The target is arsenate reductase from Bergeyella zoohelcum, and the binder is a 112-residue nanobody.

Target sequence: MLRIYHNNRCSKSRAAKEALTLCNMPFETVEYLNTPLTAEQIKTLFRKMNGVTVRDLCREKLSETATDEEIFQFLAENPKALQRPIVEYGDKAIIGRPTELVEDFLKQISNE

Starting nanobody: EVQLVESGGGLVQAGGSLRLSCVASGITLGDHITAWYRQPPGNERDWVATIFDSVTGYADSVKGRFTVSRDNAKNTLYLQMNSLEPEDTATYYCWDFRNDIWGQGTLVTVSS

Backbone model:
């Protein structure tokens, strides 16, 4: 199932959702500010990603000594700090920044 | 100096046809998500049609009447508009998702 973790107040999140709407695959929208993710859910999303660090999931500057586990918990407690959009399909996920990563992801999954 | 330039708009009687063109310069459209939008007088910009690789999508109001296509050799996006109705009157814009760039628009006026 194709899924977007979405904040409608964010232009890049709106752009990514618009791209998914134009896709021929059904998708689910997760409004993570209304239904916050748990630390375990965020950790599971991170494990599906390549080429990013746990700190890339956070919009806010964190202490240089913060551990990955502390960051996952912080994001669960502070959903506004979660980087967006996140696009998930099966065992793969991306942070949709820059916008071209959304296109690349959609091409990849449309060929499966 | 990336540009999208629309052309082909004009005045046409209801039931008529027009073909819009959108020529890109400074970028290669290739396999980008690219789309046509329209803005009726005094209204918000509405999605019309999308092309992405071999996938096309259309707004319900134009399905069966409009066809989007792309000529990669000419770096040009097209919108073939048939069976035009007065409610199709709008300024038509092309849009490139990857670069988030809009053309200047071309006015289509459909008279009854």
């Amino acid at each position: 199932m194709l899924r977007i973790y979405h904040n409608n107040r964010c232009s890049k999140s709106r752009a990514a959702k618009e791209a998914l709407t134009l896709c021929n695959m059904p998708f689910e929208t997760v409004e993570y500010l209304n239904t916050p993710l748990t630390a375990e859910q965020i950790k599971t999303l991170f494990r599906k990603m390549n080429g990013v660090t746990v700190r890339d999931l956070c919009r806010e500057k964190l202490s240089e000594t913060a551990t990955d586990e502390e960051i996952f918990q912080f994001l669960a407690e502070n959903p506004k700090a979660l980087q967006r959009p996140i696009v998930e399909y099966g065992d793969k996920a991306i942070i949709g920044r820059p916008t071209e990563l959304v296109e690349d992801f959609l091409k990849q999954i449309s060929n499966e | 100096e990336v540009q999208l330039v629309e052309s082909g708009g004009g005045l046409v009687q209801a039931g008529g046809s027009l073909r819009l063109s959108c020529v890109a310069s400074g970028i290669t459209l290739g396999d980008h998500i690219t789309a046509w939008y329209r803005q009726p007088p005094g209204n918000e910009r509405d999605w019309v049609a999308t092309i992405f690789d071999s996938v096309t999508g259309y707004a319900d109001s134009v399905k069966g009447r409009f066809t989007v296509s792309r000529d990669n050799a000419k770096n040009t996006l097209y919108l073939q508009m048939n069976s035009l109705e007065p409610e199709d009157t709008a300024t038509y814009y092309c849009w490139d998702f990857r670069n988030d760039i809009w053309g200047q628009g071309t006015l289509v006026t459909v008279s009854s």

The site on the target comprises helical residues E18 to C23, the loop N24 to P26, and helical residues between T99 and N111. Numbering runs sequentially along each chain, not by an antibody scheme. All structures and outcomes here are computed predictions about the interface, not measurements. Each step makes swaps in the best design so far, called the reference. At first this is the starting nanobody, which has no reliable placement on the target.

Problem: Where does T34L+G57R stand relative to the reference in predicted binding?

Solution: Behind it, as modelled. Leucine adds hydrophobic bulk to CDR1 and arginine adds charge to CDR2, but neither design docks convincingly, so contacts cannot explain the loss.

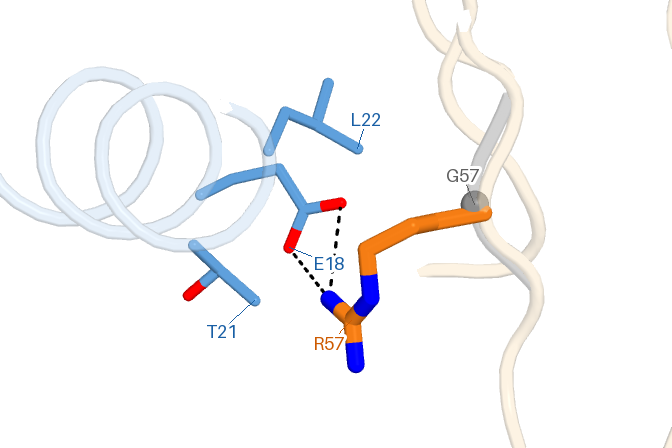
G57R near target E18, T21 and L22, with the old binder laid onto the new pose (old side chain gray, new orange, target residues blue). In every panel, a dashed line is a polar contact in that particular model; only those that persist from model to model count as bonds in the text.

Problem: Would the nanobody be expected to bind better or worse after D31H+T50I+F52Y?

Solution: Worse, by the prediction. CDR1 loses a negative charge, while CDR2 loses a hydroxyl at 50 and gains one at 52. The placement stays uncertain, and the swaps are dropped.

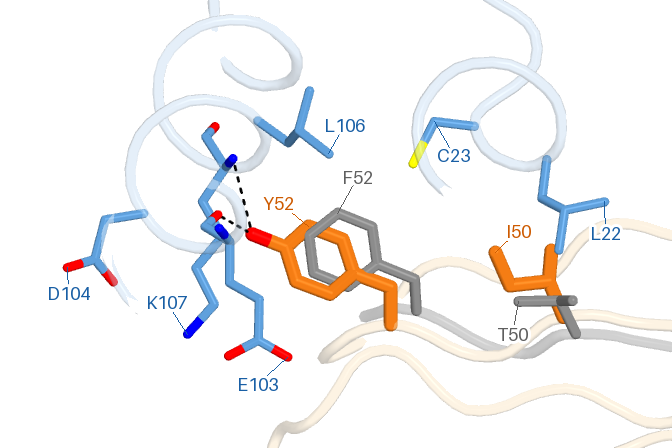
F52Y and T50I with target L22, C23, E103, L106 and K107.

Problem: Is the target predicted to be bound less tightly after D31N+G57R+D100N?

Solution: No, about equally tightly in the model. Aspartates in CDR1 and CDR3 become neutral amides and CDR2 gains an arginine, yet this shift toward positive charge yields no dependable pose. The reference stays.

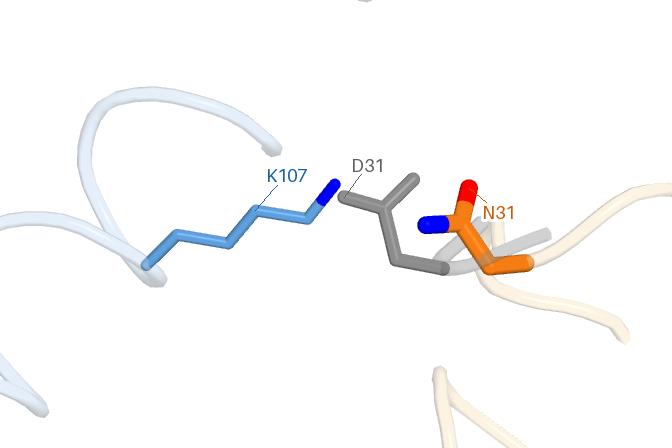
D31N with target K107.

Problem: What is the net computed effect on binding of D31N+F52I+F97Q?

Solution: A predicted net loss. Besides neutralizing position 31, this step removes aromatic rings from CDR2 and CDR3. With no trustworthy pose before or after, the cause remains open.

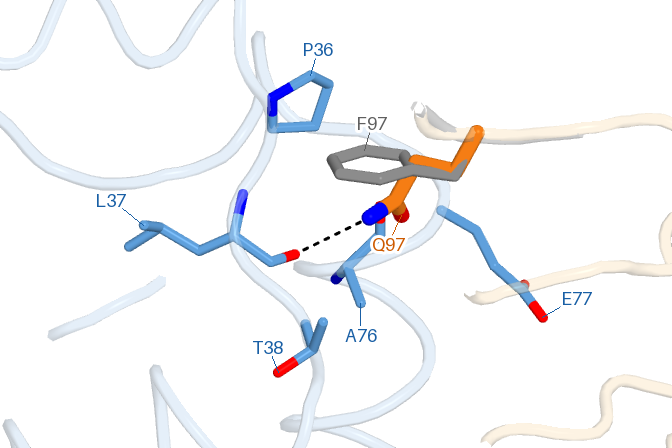
F97Q near target P36, L37, T38, A76 and E77, with the old binder laid onto the new pose.

Problem: Is I33P+F52Y+R98P predicted to be a poorer binder than the reference?

Solution: Yes, it is modelled as poorer. Prolines restrict the backbone and might distort CDR1 and CDR3, but there are no reliable contacts to support that idea.

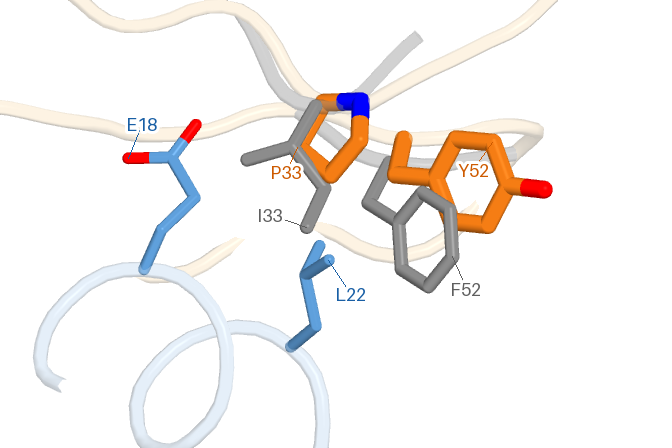
F52Y and I33P near target E18 and L22, with the old binder laid onto the new pose.

Problem: In which direction, if any, does predicted binding move with D31N+H32R+F52L?

Solution: Upward: predicted binding improves greatly, and this becomes the reference. The nanobody now has a definite pose, with L52 in CDR2 resting against target C23 and K107. In CDR1, N31 grazes target E103 and K107, and R32 just reaches E103. Leucine plausibly suits the cysteine and the lysine's hydrocarbon stem. D31N did not suffice in earlier combinations, but no swap here can be credited alone.

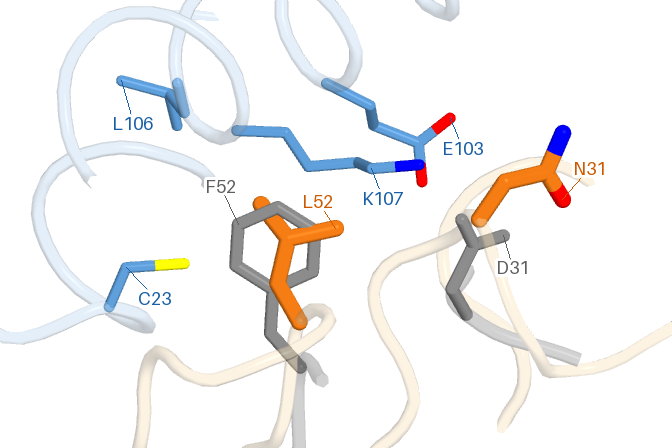
F52L and D31N with target C23, E103, L106 and K107.

Problem: Where does T50V+T56A+R98I stand against the reference in modelled binding?

Solution: Far behind in the prediction, with no clear pose. In the reference, binder T50 lies against target L22 and hydrogen-bonds to its backbone, T56 brushes target C23 and N24, and R98 in CDR3 meets target E100 and forms a salt bridge with E103. The nonpolar replacements can supply neither the hydrogen bond nor the salt bridge, a likely cost.

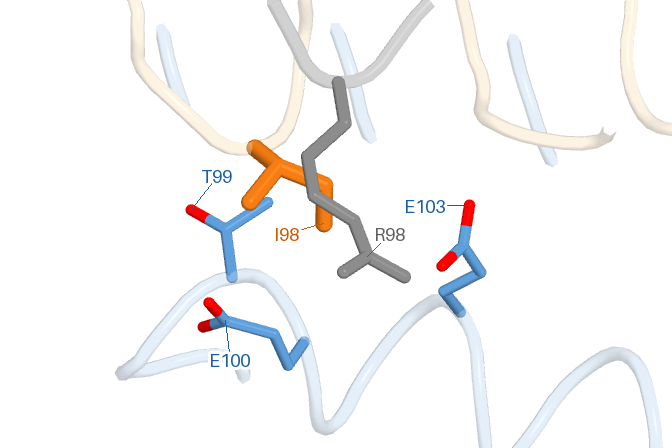
R98I with target T99, E100 and E103.

Problem: Should we expect better or worse binding after G30N+R32L+T50S?

Solution: Much worse, the model suggests, and the placement becomes uncertain. Binder G30 has no lasting target contact and R32 only a faint one. Serine keeps the hydroxyl of T50 but lacks its methyl. Reduced packing against target L22 or an altered CDR1 shape could be responsible.

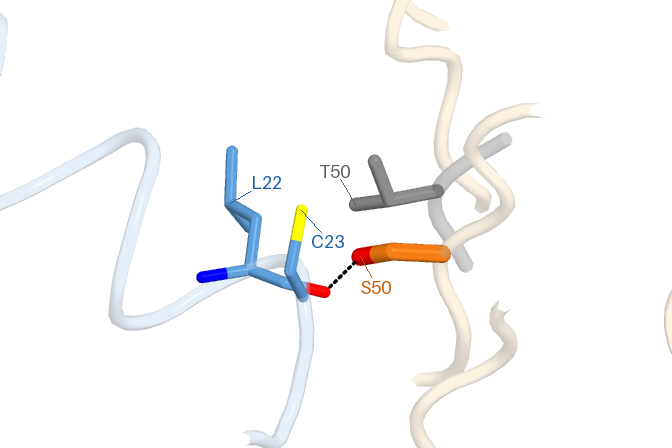
T50S with target L22 and C23.

Problem: Will the target be bound less tightly, in the model, after G57R+D100N?

Solution: No, far more tightly by prediction, and both swaps are carried forward. Where G57 only skimmed target L22 and N24, the long R57 hydrogen-bonds to the backbone of C23 and N24. Binder position 100, previously without a steady partner, now hydrogen-bonds to target E18, which an amide should suit better than another acid.

The pose also shifts. Binder I33 moves from target A19 and C23 to L106 and K107, framework Y37 gains a hydrogen bond to the target's L22 backbone, and framework W47 leaves L22. Both swaps appeared with D31N in the third step without benefit, so their value seems to depend on H32R, F52L or both.

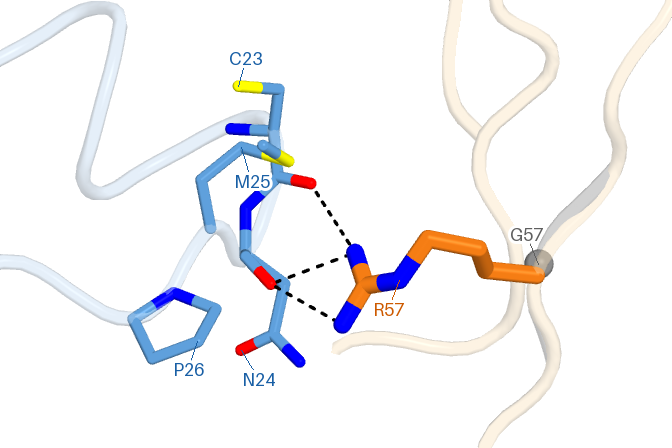
G57R near target C23, N24, M25 and P26, with the old binder laid onto the new pose.

Problem: What net effect on binding is expected from I33L+V55R+F97L?

Solution: A large predicted loss, with no settled pose. Binder F97 spans both target helices, touching A19, C23, T99, V102, E103 and L106. Binder I33 nestles against target E103, L106 and K107, its backbone hydrogen-bonding to E103, while V55 merely grazes S110 and N111. Leucine may fill the ring's space poorly, though the other swaps could also matter.

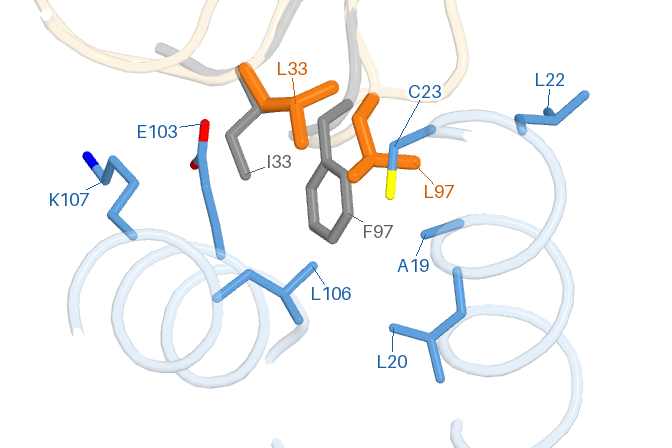
F97L and I33L near target A19, C23, E103, L106 and K107, with the variant laid onto the earlier pose.

Problem: Is R32T+T50I+R57Y modelled as a poorer binder than the reference?

Solution: Yes, far poorer in the prediction, and it no longer docks reliably. Binder R32 hardly engages the target, but T50 hydrogen-bonds to the backbone of target C23, and R57 to that of C23 and N24. Isoleucine has no hydroxyl and tyrosine lacks arginine's several donors, so this backbone grip probably suffers.

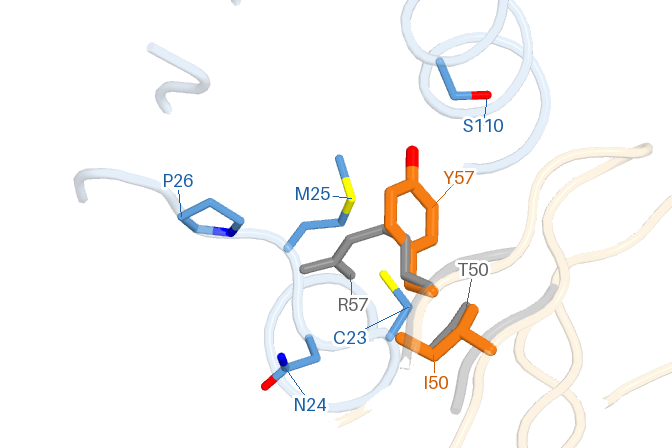
R57Y and T50I near target C23, N24, M25 and P26, with the variant laid onto the earlier pose.

Problem: Which way, if at all, does computed binding move with T34L+D53G?

Solution: Downward: predicted binding deteriorates sharply. Binder position 34 has no stable target contact either way. D53 leans on target K107 and hydrogen-bonds to N111, whereas glycine only brushes K107. The pose slides: binder Y37 and T50 lose their bonds to the target backbone and I33 leaves K107. A new bond from Y37 to target E18, and packing of W47 and T50 against target L22, apparently do not compensate.

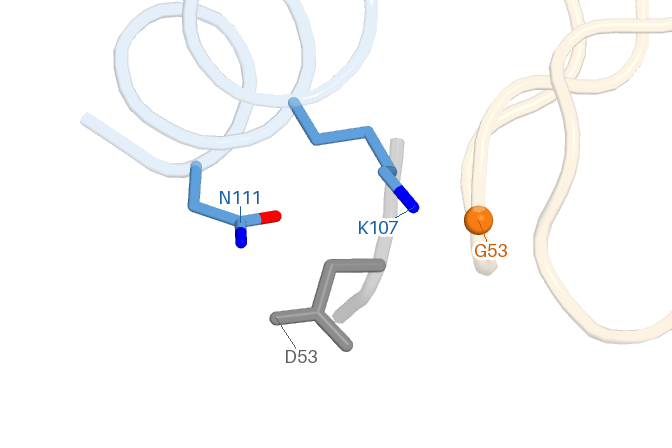
D53G with target K107 and N111.

Problem: Where does T50L+V55Y+R57K stand relative to the reference in expected binding?

Solution: Far behind, as computed, and without a credible pose. Leucine removes the hydroxyl that binder T50 offers target C23, and tyrosine adds bulk near target S110 and N111. Lysine preserves the charge of R57 but not its hydrogen-bonding geometry, so charge at 57 seems insufficient in this combination.

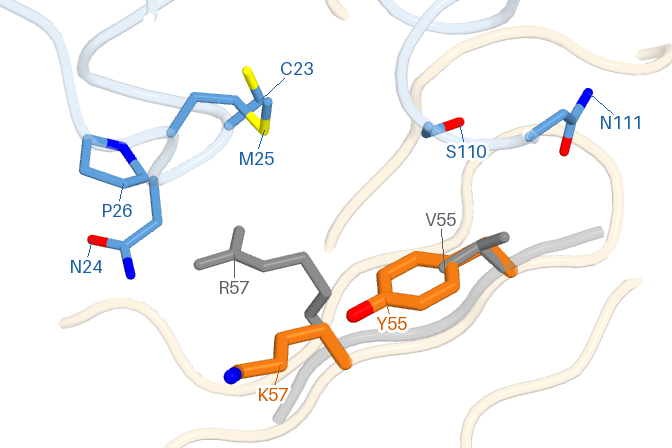
R57K and V55Y near target C23, N24, S110 and N111, with the variant laid onto the earlier pose.

Problem: Would predicted binding be better or worse after D53G+V55G?

Solution: Neither, it is expected to be similar, and the reference stays. G53 again loses the bond to target N111 and keeps only a light touch on K107, while G55 has no regular partner. Binder L52 gains packing against target M25 and L106, perhaps offsetting this. The D53 side chain thus appears dispensable in some settings.

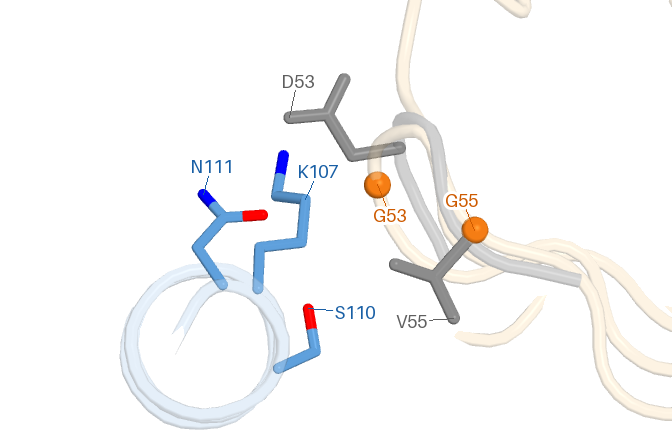
D53G and V55G with target K107, S110 and N111.

Problem: Is the target expected to be held less tightly after T34L+S54K+V55G?

Solution: No, more tightly in the model, and this becomes the reference. In CDR2, the hydrogen bond from S54 to target N111 gives way to packing by the longer lysine. Neither L34 nor G55 contacts the target consistently, so the contacts do not clearly explain the gain. T34L also appeared in two losing steps, a warning against judging one swap by its group.

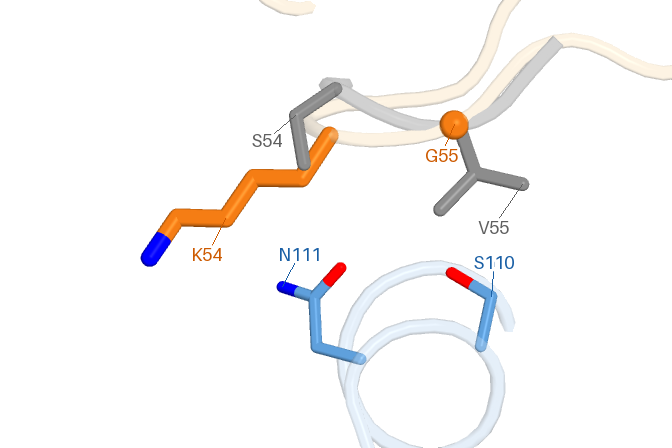
S54K and V55G with target S110 and N111.

Problem: What is the net modelled effect on binding of T50Y+R57L+R98W?

Solution: A heavy predicted loss, leaving the pose undefined. Binder R98 forms salt bridges with target E100 and E103, despite the like charge of K107 nearby, and tryptophan cannot replace them. The side chains at 50 and 57 that bond to the target's C23 and N24 backbone also go, so several polar anchors probably fail together.

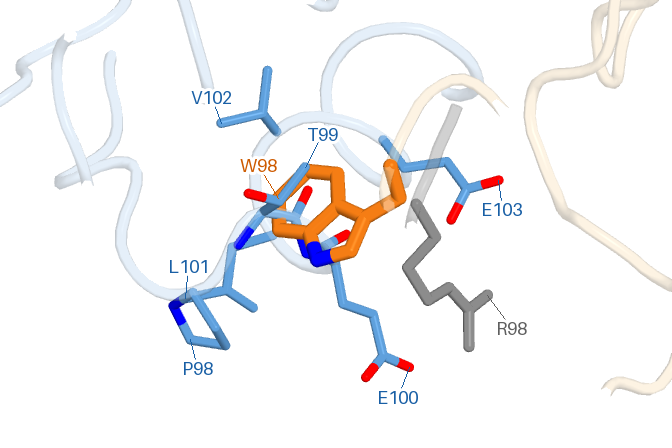
R98W near target T99, E100 and E103, with the variant laid onto the earlier pose.

Problem: Is N31Y+W95M+F97L expected to be a poorer binder than the reference?

Solution: Yes, it is predicted to be much poorer, and it docks differently. In the reference, binder N31 hydrogen-bonds to target K107 through backbone and side chain, W95 covers target A19, L22 and C23, and F97 bridges the helices. Afterwards Y31 has no persistent contact, M95 just reaches target L101, and L97 sits against D104 and Q108. The broad CDR3 rings may be what locates the nanobody on this patch.

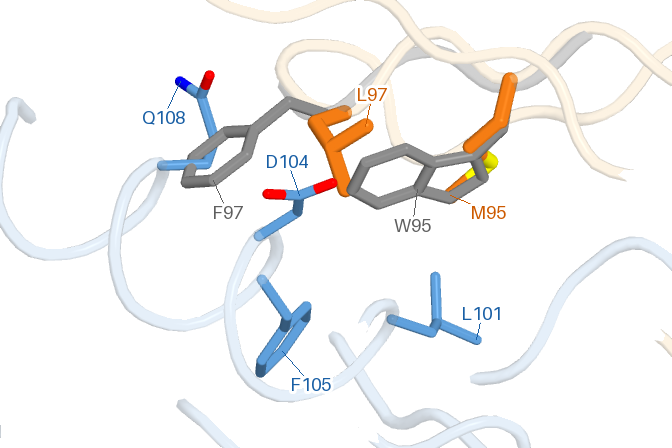
F97L and W95M near target L101, D104, F105 and Q108, with the old binder laid onto the new pose.

Problem: What is the direction of any predicted change in binding with W95N+F97H?

Solution: Downward: computed binding falls steeply, and no reliable pose remains. This step changes only the two aromatic positions in CDR3. Smaller, more polar side chains probably cover target A19, L22, C23, V102 and L106 poorly, though the share of each swap is unknown.

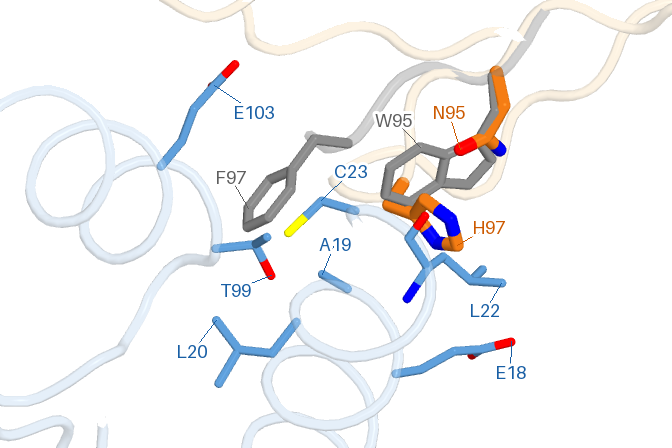
F97H and W95N near target A19, L22, C23, T99 and E103, with the variant laid onto the earlier pose.

The best design overall carries D31N+H32R+T34L+F52L+S54K+V55G+G57R+D100N. It has a confidently modelled interface and is predicted to bind far better than the start.

Final sequence: EVQLVESGGGLVQAGGSLRLSCVASGITLGNRILAWYRQPPGNERDWVATILDKGTRYADSVKGRFTVSRDNAKNTLYLQMNSLEPEDTATYYCWDFRNNIWGQGTLVTVSS

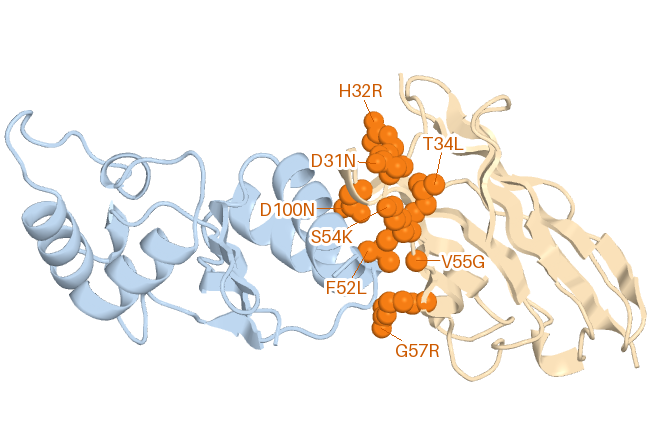
The whole final complex, with the target pale blue, the binder pale orange and side chains that differ from the start as orange spheres.

The predictions favor a binder that covers this target's hydrophobic patch with aromatic rings: W95 over target A19, L22 and C23, and F97 reaching across to V102 and L106. Aliphatic I33 and L52 add packing against target L106, while framework Y37 and W102 meet target L22.

Around that core, they favor well-placed polar groups. Binder Y37, T50 and R57 hydrogen-bond to the target backbone at L22, C23 and N24, respectively. Neutral amides at binder positions 31 and 100 bond to target K107 and E18, and a positive R98 pairs with target E100 and E103. Binder positions 53 to 55 look more tolerant, depending on the accompanying swaps.

The predictions argue against shrinking the rings at 95 and 97, removing the charge at 98, or replacing T50 or R57, even with similar residues. Every step that does so falls behind, although these swaps always come in groups, so each position's importance remains an inference.